# Shaping a minibinder for a Sphingopyxis metal-binding protein

The target, a metal-binding protein from Sphingopyxis, offers a chemically mixed site: methionine- and cysteine-bearing loops, exposed backbone and scattered charges. A helical 77-residue binder must somehow balance greasy contact against polar pairing. All structures and outcomes here come from computation, not from measurement.

Target sequence: MTSPMTRRHLLGLVAAGSGMALAACKPSSGPSATGEKDAARAPRVDTANARQMLVYRDPECGCCEAWADIARKADYRVVVEDRADMAAVKVRYGVPARLASCHTAVIGGYAIEGHVPMRHVAKLLRDKPRDIRGIAVPGMPRGSPGMEMPDGSVDAFEVMQFSGDGEISEFRA

Starting binder: DDFEEKILKVLRYYKSFKYQYLFLKRELEELKRNGGDDDDEERRDLEKQVKEYEKQYKEWKKQLKELLKEYFRRKRQ

In silico complex, binder last:
Amino acid sequence: MTSPMTRRHLLGLVAAGSGMALAACKPSSGPSATGEKDAARAPRVDTANARQMLVYRDPECGCCEAWADIARKADYRVVVEDRADMAAVKVRYGVPARLASCHTAVIGGYAIEGHVPMRHVAKLLRDKPRDIRGIAVPGMPRGSPGMEMPDGSVDAFEVMQFSGDGEISEFRA
Amino acid sequence: DDFEEKILKVLRYYKSFKYQYLFLKRELEELKRNGGDDDDEERRDLEKQVKEYEKQYKEWKKQLKELLKEYFRRKRQ
């Protein structure tokens, strides 16, 4: 009895958490002048920060590092974390299985799944859409960032967005 | 030098596509175990992806085997 109801209540909390993510539209635009301690401290990895990116990957997946290097060249501070349980990571960040790729990045409160072009990452972080949990390029399309083929071959691919309630649609940059 | 770099790149792709295939296969099996008919669209999409990544993983495996055969042929000359 308790376990099933607890899971249903957690799912409801996740939906309400999505509403709390919408409340992130209250940027601390009020530096609040509260006299709160604002002295610069030693920097931490903070995935709420739109310049700090944490990339989860399975160590057997080599193409993920190429994408991470592209993100570094776009001036993101990138930390790569090897995980054996990538399915659990994707569930944690709300990545639908049908959009899954070989790595999952988190930045600015958003999930970036797979080989997403940096132009789309930048647009997401600039626009800060309230109902979007993240964006994805499913799988590993040839020619996507980090999947450049020696023969120059390219698959067609789209960047998708996904919401906390499971809605999936195209994300245009 | 150039040829060995190509082998290493193809090996990386083979391993990455194999990983993705196995991941999607597990997700599909979990969906079938847990889902009723409510997730038919998702199930069909995952089935398509599993098929596609199985095809690609096997194609990279074939390319790797061909490169390795040529590598050892060159070493014997």

Edited residues belong to the binder, and the partners they touch belong to the target. Each design is compared with the parent sequence, the best so far.

## Arg12Asn, Ser16Phe, Tyr53Phe

Arg12 rests on Gly62, while Ser16 and Tyr53 hydrogen-bond to the backbones of Gly62 and Met140, respectively. What do these edits do to binding?

They are predicted to impair it severely, and no reliable pose emerges. Phenylalanine may be too bulky for serine's place.

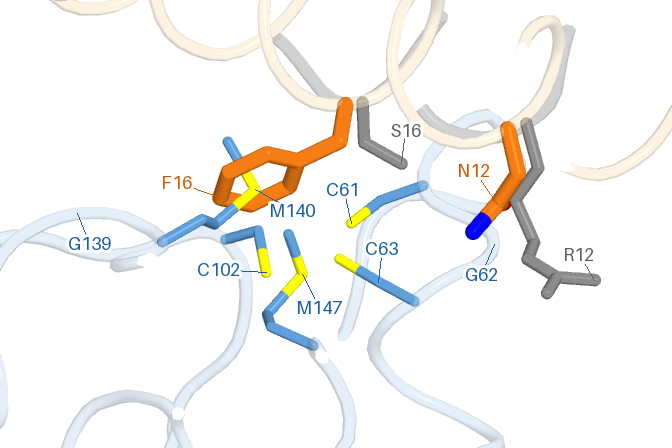
Ser16Phe and Arg12Asn on the parent's pose near target Gly62 and Cys63, with old side chains gray, new ones orange and target residues blue. Throughout, dashed lines are the polar contacts of just the one model drawn; some don't hold up in repeat predictions, and the text doesn't count them.

## Arg12Gln, Lys15Asn, Asp45Thr

Arg12 touches Gly62, Lys15 forms a salt bridge with Glu60, and Asp45 lies against Arg98. How would this variant fare?

Likely worse than the parent. The pose shifts and Gln12 bonds to Gly62's backbone, but Asn15 hardly reaches Glu60. The lost charge pair may contribute.

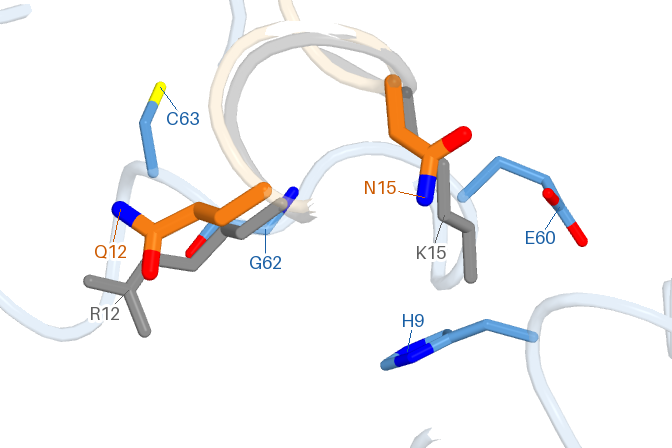
Arg12Gln and Lys15Asn near target Glu60, Gly62 and Cys63, with the parent overlaid on the new pose.

## Phe23Tyr, Glu42Asp, Tyr53Met

Phe23 contacts Ala87, Lys90 and Ala100, Glu42 grazes Ala97 and Arg98, and Tyr53 covers Gly139 and Met140. Do these edits strengthen binding?

No, predicted binding stays about the same. Tyr23 trades Ala100 for Met86, while Met53 retains only a glancing contact, so the tyrosine at 53 seems dispensable here.

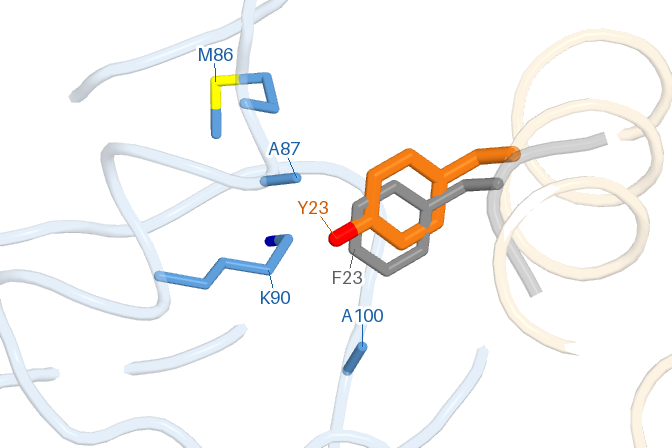
Phe23Tyr beside target Met86, Ala87, Lys90 and Ala100.

## Phe17Tyr, Glu54Lys

Phe17 sits against Met140 and Met147, and Glu54 has no lasting partner. Is this variant a stronger binder or a weaker one?

A stronger one in the model, and it becomes the parent. In a shifted pose, Tyr17 keeps both methionines and adds a hydrogen bond to Met140's backbone. That plausibly explains the gain, since Lys54 has no steady partner, though its charge could matter.

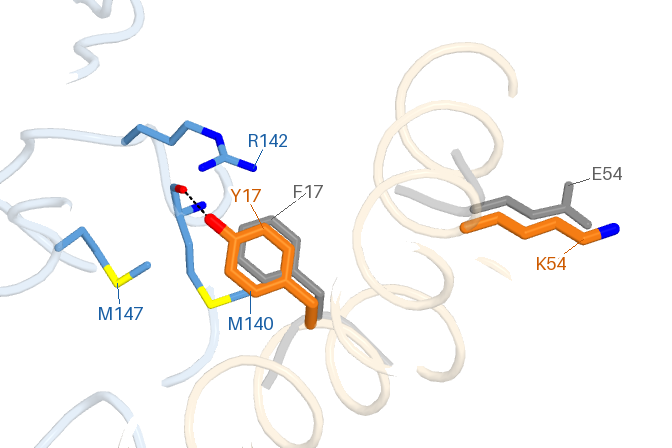
Phe17Tyr and Glu54Lys with target Met140, Arg142 and Met147.

## Ser16Glu, Tyr17Phe, Gln20Glu

All three old residues bond to backbone: Ser16 at Gly62 and Cys63, Tyr17 at Met140, and Gln20 at Ala100. Suppose someone claims this variant binds better. Do you agree?

Disagree: it is predicted to bind far worse, with no trustworthy pose. Burying two carboxylates, which cannot donate hydrogen bonds to backbone carbonyls, is probably costly.

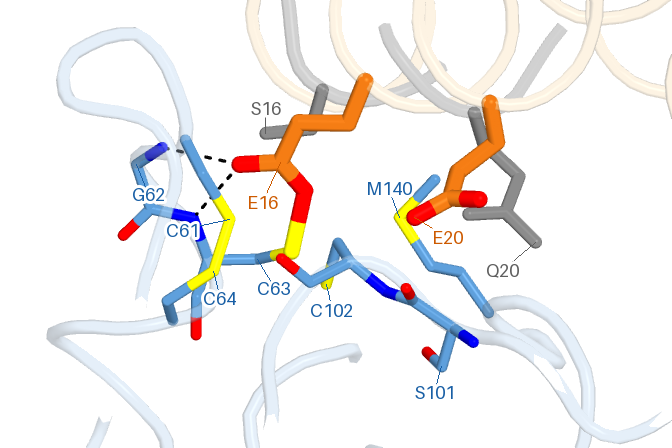
Ser16Glu and Gln20Glu near target Cys63, Ser101, Cys102 and Met140.

## Arg12Phe, Asn34His, Glu41Asp

Arg12 meets Gly62 and Cys63, Asn34 has no regular contact, and Glu41 pairs with Arg98. Is this variant predicted to bind better?

No, it is predicted worse. The pose moves and Phe12 additionally reaches Met147, but the shorter Asp41 loses Arg98. The extra packing may not repay the lost salt bridge and positive charge.

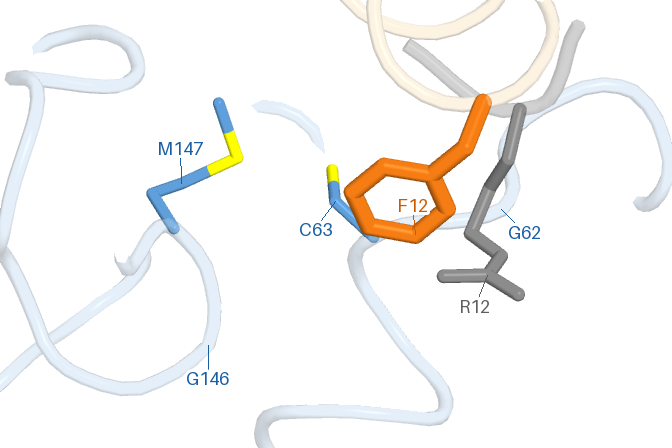
Arg12Phe beside target Gly62, Cys63 and Met147.

## Phe23Ile, Glu27Asp, Glu30Ala

Phe23 spans Ala87, Lys90 and Ala100, Glu27 touches Ala97, and Glu30 lacks a steady partner. How do these edits affect binding?

They greatly impair predicted binding, leaving the pose uncertain. Branched isoleucine may fail to cover the patch that a flat ring fills.

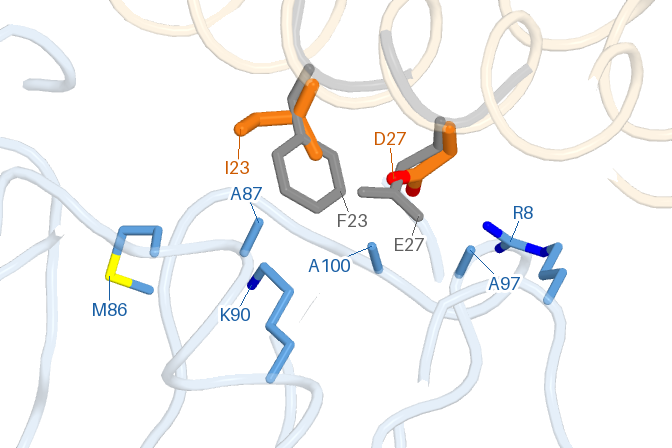
Phe23Ile and Glu27Asp on the parent's pose near target Ala87, Lys90, Ala97 and Ala100.

## Asp2Glu, Tyr13Phe, Tyr53Phe

Asp2 makes no lasting contact. Tyr13 lies on Met147 and Met149 and bonds to Glu148's backbone, as Tyr53 does to Met140's. How would this variant compare?

Likely on par, so the parent stays. Both backbone bonds vanish, but the rings keep packing, and the shifted pose lets binder Asp45 pair with Arg98. Neither hydroxyl appears essential.

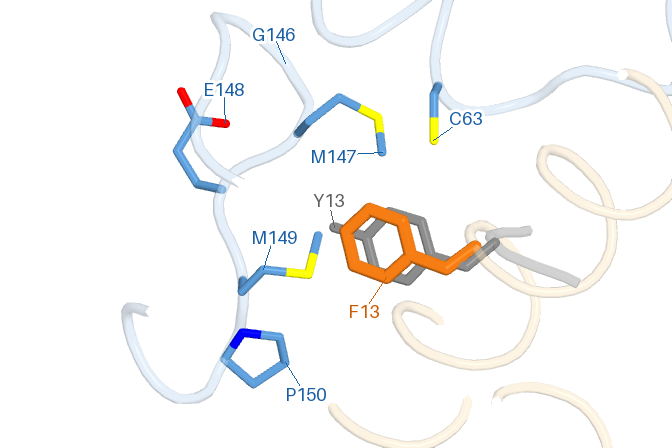
Tyr13Phe beside target Cys63, Met147, Glu148 and Met149.

## Phe23His, Gln49Ala

Phe23 leans on Ala87, Lys90 and Ala100, and Gln49 bonds to Arg98's backbone. Does this pair strengthen binding?

No, predicted binding gets much weaker, and no dependable pose is found. Histidine may be too polar for this patch, and alanine too short to reach Arg98.

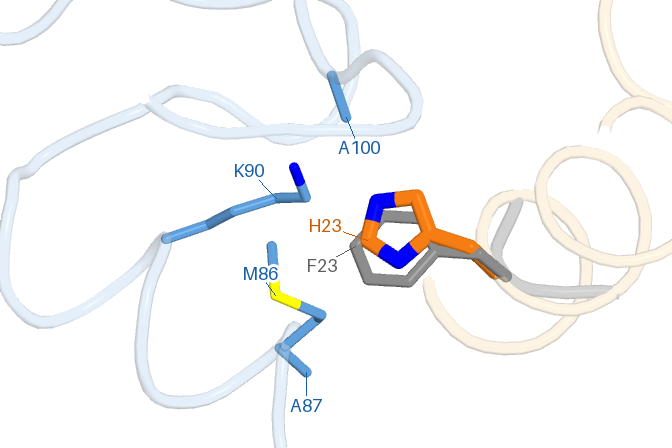
Phe23His on the parent's pose near target Met86, Ala87, Lys90 and Ala100.

## Tyr13Met, Ser16Ala, Gln49Arg

The old residues bond to backbone at Glu148, at Gly62 and Cys63, and at Arg98, respectively. Which describes this variant, stronger or weaker?

Much weaker, by prediction. In a shifted pose, Met13 still touches both methionines and Arg49 keeps the backbone bond, but Ala16 can only pack. Losing serine's hydroxyl is one suspect, and placing arginine beside Arg98 is another.

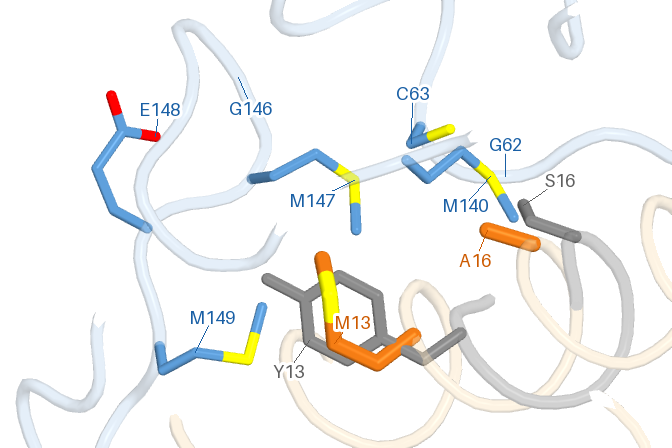
Ser16Ala and Tyr13Met near target Gly62, Cys63, Met147 and Met149.

## Lys9Leu, Tyr13Phe, Gln49Met

Lys9 brushes Pro150, while Tyr13 and Gln49 bond to the backbones of Glu148 and Arg98. Would you agree that this variant binds better?

Agree: it is predicted better and becomes the parent. The pose shifts, Leu9 settles on Pro150, Phe13 keeps both methionines, Met49 lies along Arg98, and binder Asp45 gains a salt bridge to that arginine. Together these apparently outweigh the lost hydrogen bonds.

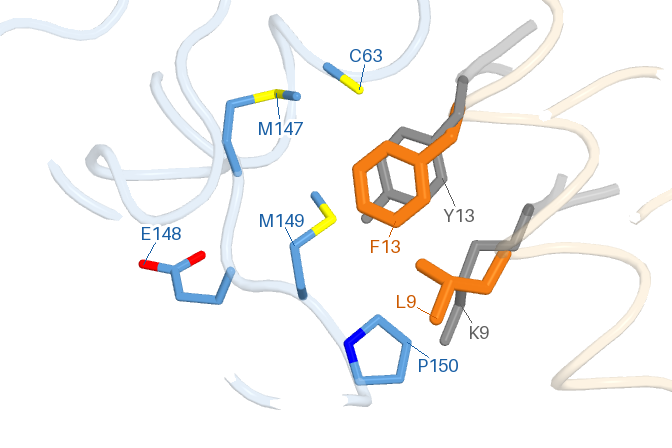
Tyr13Phe and Lys9Leu beside target Met147, Met149 and Pro150.

## Tyr19Trp, Gln20Leu, Glu41Arg

Tyr19 contacts Asp58, Cys61 and Cys102. Gln20 bonds to Ala100's backbone and touches Ser101 and Met140, while Glu41 now only skims Arg98. Is this the better binder?

Yes, it is predicted better, and all three edits carry forward. Trp19 hydrogen-bonds to Asp58 and reaches Met86, Leu20 nestles against Ser101, Gly139 and Met140, and Arg41 stays peripheral. Fuller nonpolar packing probably helps.

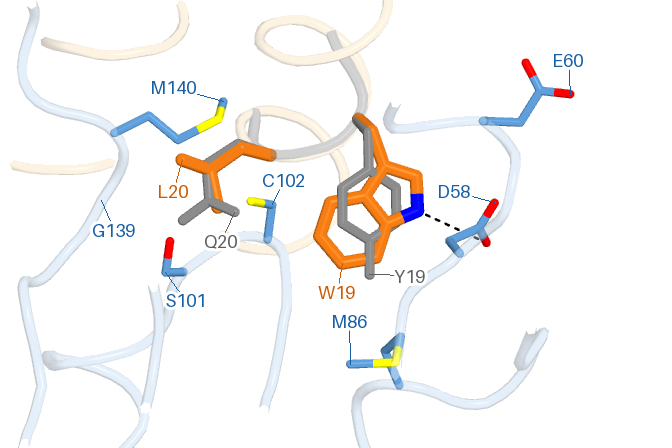
Tyr19Trp and Gln20Leu among target Asp58, Met86, Cys102 and Met140.

## Arg12Gln, Phe23Val

Arg12 touches Gly62, and Phe23 now covers Met86, Ala87 and Lys90. What happens to binding?

It is predicted to fall sharply. Gln12 still touches Gly62, but Val23 has no steady contact, again suggesting that this patch needs a large ring.

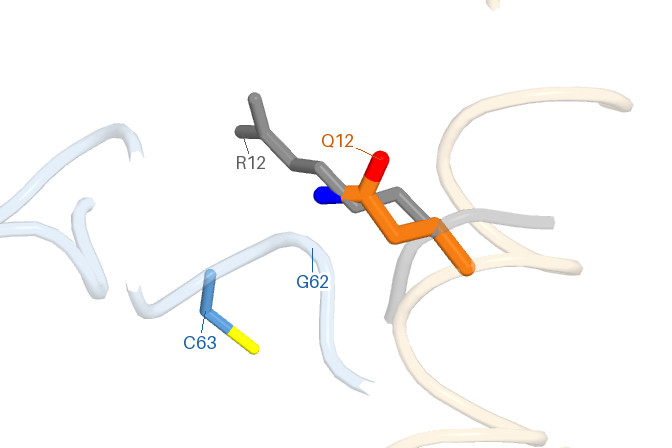
Arg12Gln beside target Gly62 and Cys63.

## Phe13Tyr, Tyr17Phe, Leu20Gln

Phe13 meets Cys63, Met147 and Met149, Tyr17 bonds to Met140's backbone, and Leu20 contacts Ser101, Gly139 and Met140. How would this variant fare?

Likely worse. Tyr13 and Gln20 make backbone bonds but give up Cys63 and Gly139, respectively, and Phe17 loses its bond. Where hydrogen bonds form seems to matter more than their number.

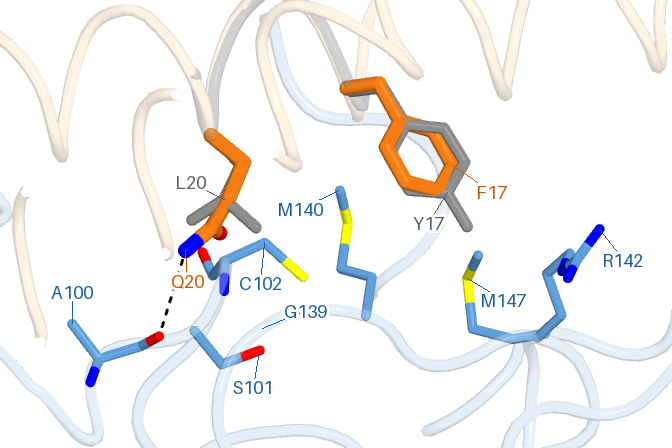
Leu20Gln and Tyr17Phe near target Ala100, Cys102, Gly139 and Met140.

## Arg12Lys, Trp19Tyr

Arg12 rests on Gly62, while Trp19 bonds to Asp58 and touches Met86 and Cys102. Do these edits strengthen binding?

No, predicted binding is about equal, and the parent stays. Lys12 keeps the contact and charge, while Tyr19 packs against Asp58, Cys61 and Cys102 without the hydrogen bond. Either ring seems adequate.

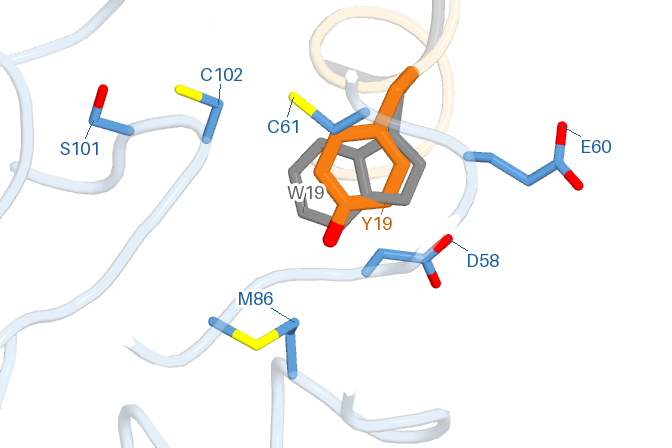
Trp19Tyr beside target Asp58, Cys61, Met86 and Cys102.

## What this target wants

The best design carries Lys9Leu, Tyr13Phe, Phe17Tyr, Tyr19Trp, Gln20Leu, Glu41Arg, Gln49Met and Glu54Lys. It has a confidently modelled interface and is predicted to bind far better than the start.

Final binder: DDFEEKILLVLRFYKSYKWLYLFLKRELEELKRNGGDDDDRERRDLEKMVKEYKKQYKEWKKQLKELLKEYFRRKRQ

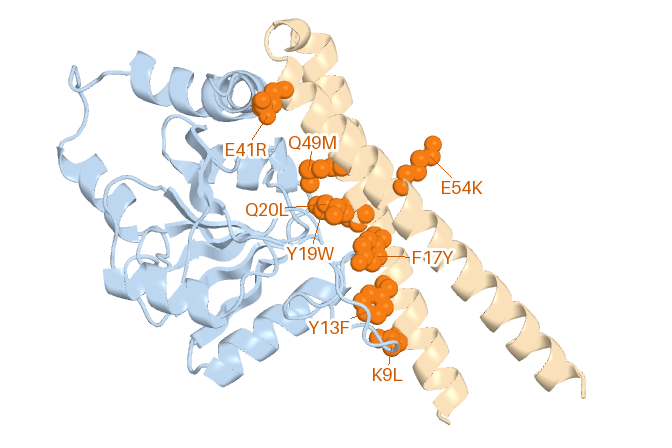
The final complex, with the target pale blue, the binder pale orange and changed side chains as orange spheres.

Because edits came in groups, individual preferences are inferences. The predictions favor a largely nonpolar first helix: Leu9 on the target's Pro150, Phe13 and Leu20 against its methionine-rich loop, tryptophan or tyrosine at 19, and phenylalanine or tyrosine at 23. They also favor a positive residue at 12 and backbone bonds from the small Ser16 and from Tyr17. On the second helix, the binder's Asp45 and Met49 engage the target's Arg98, while position 53 is more forgiving.

The predictions argue against replacing Ser16, putting acids at 16 and 20, or giving position 23 a smaller side chain.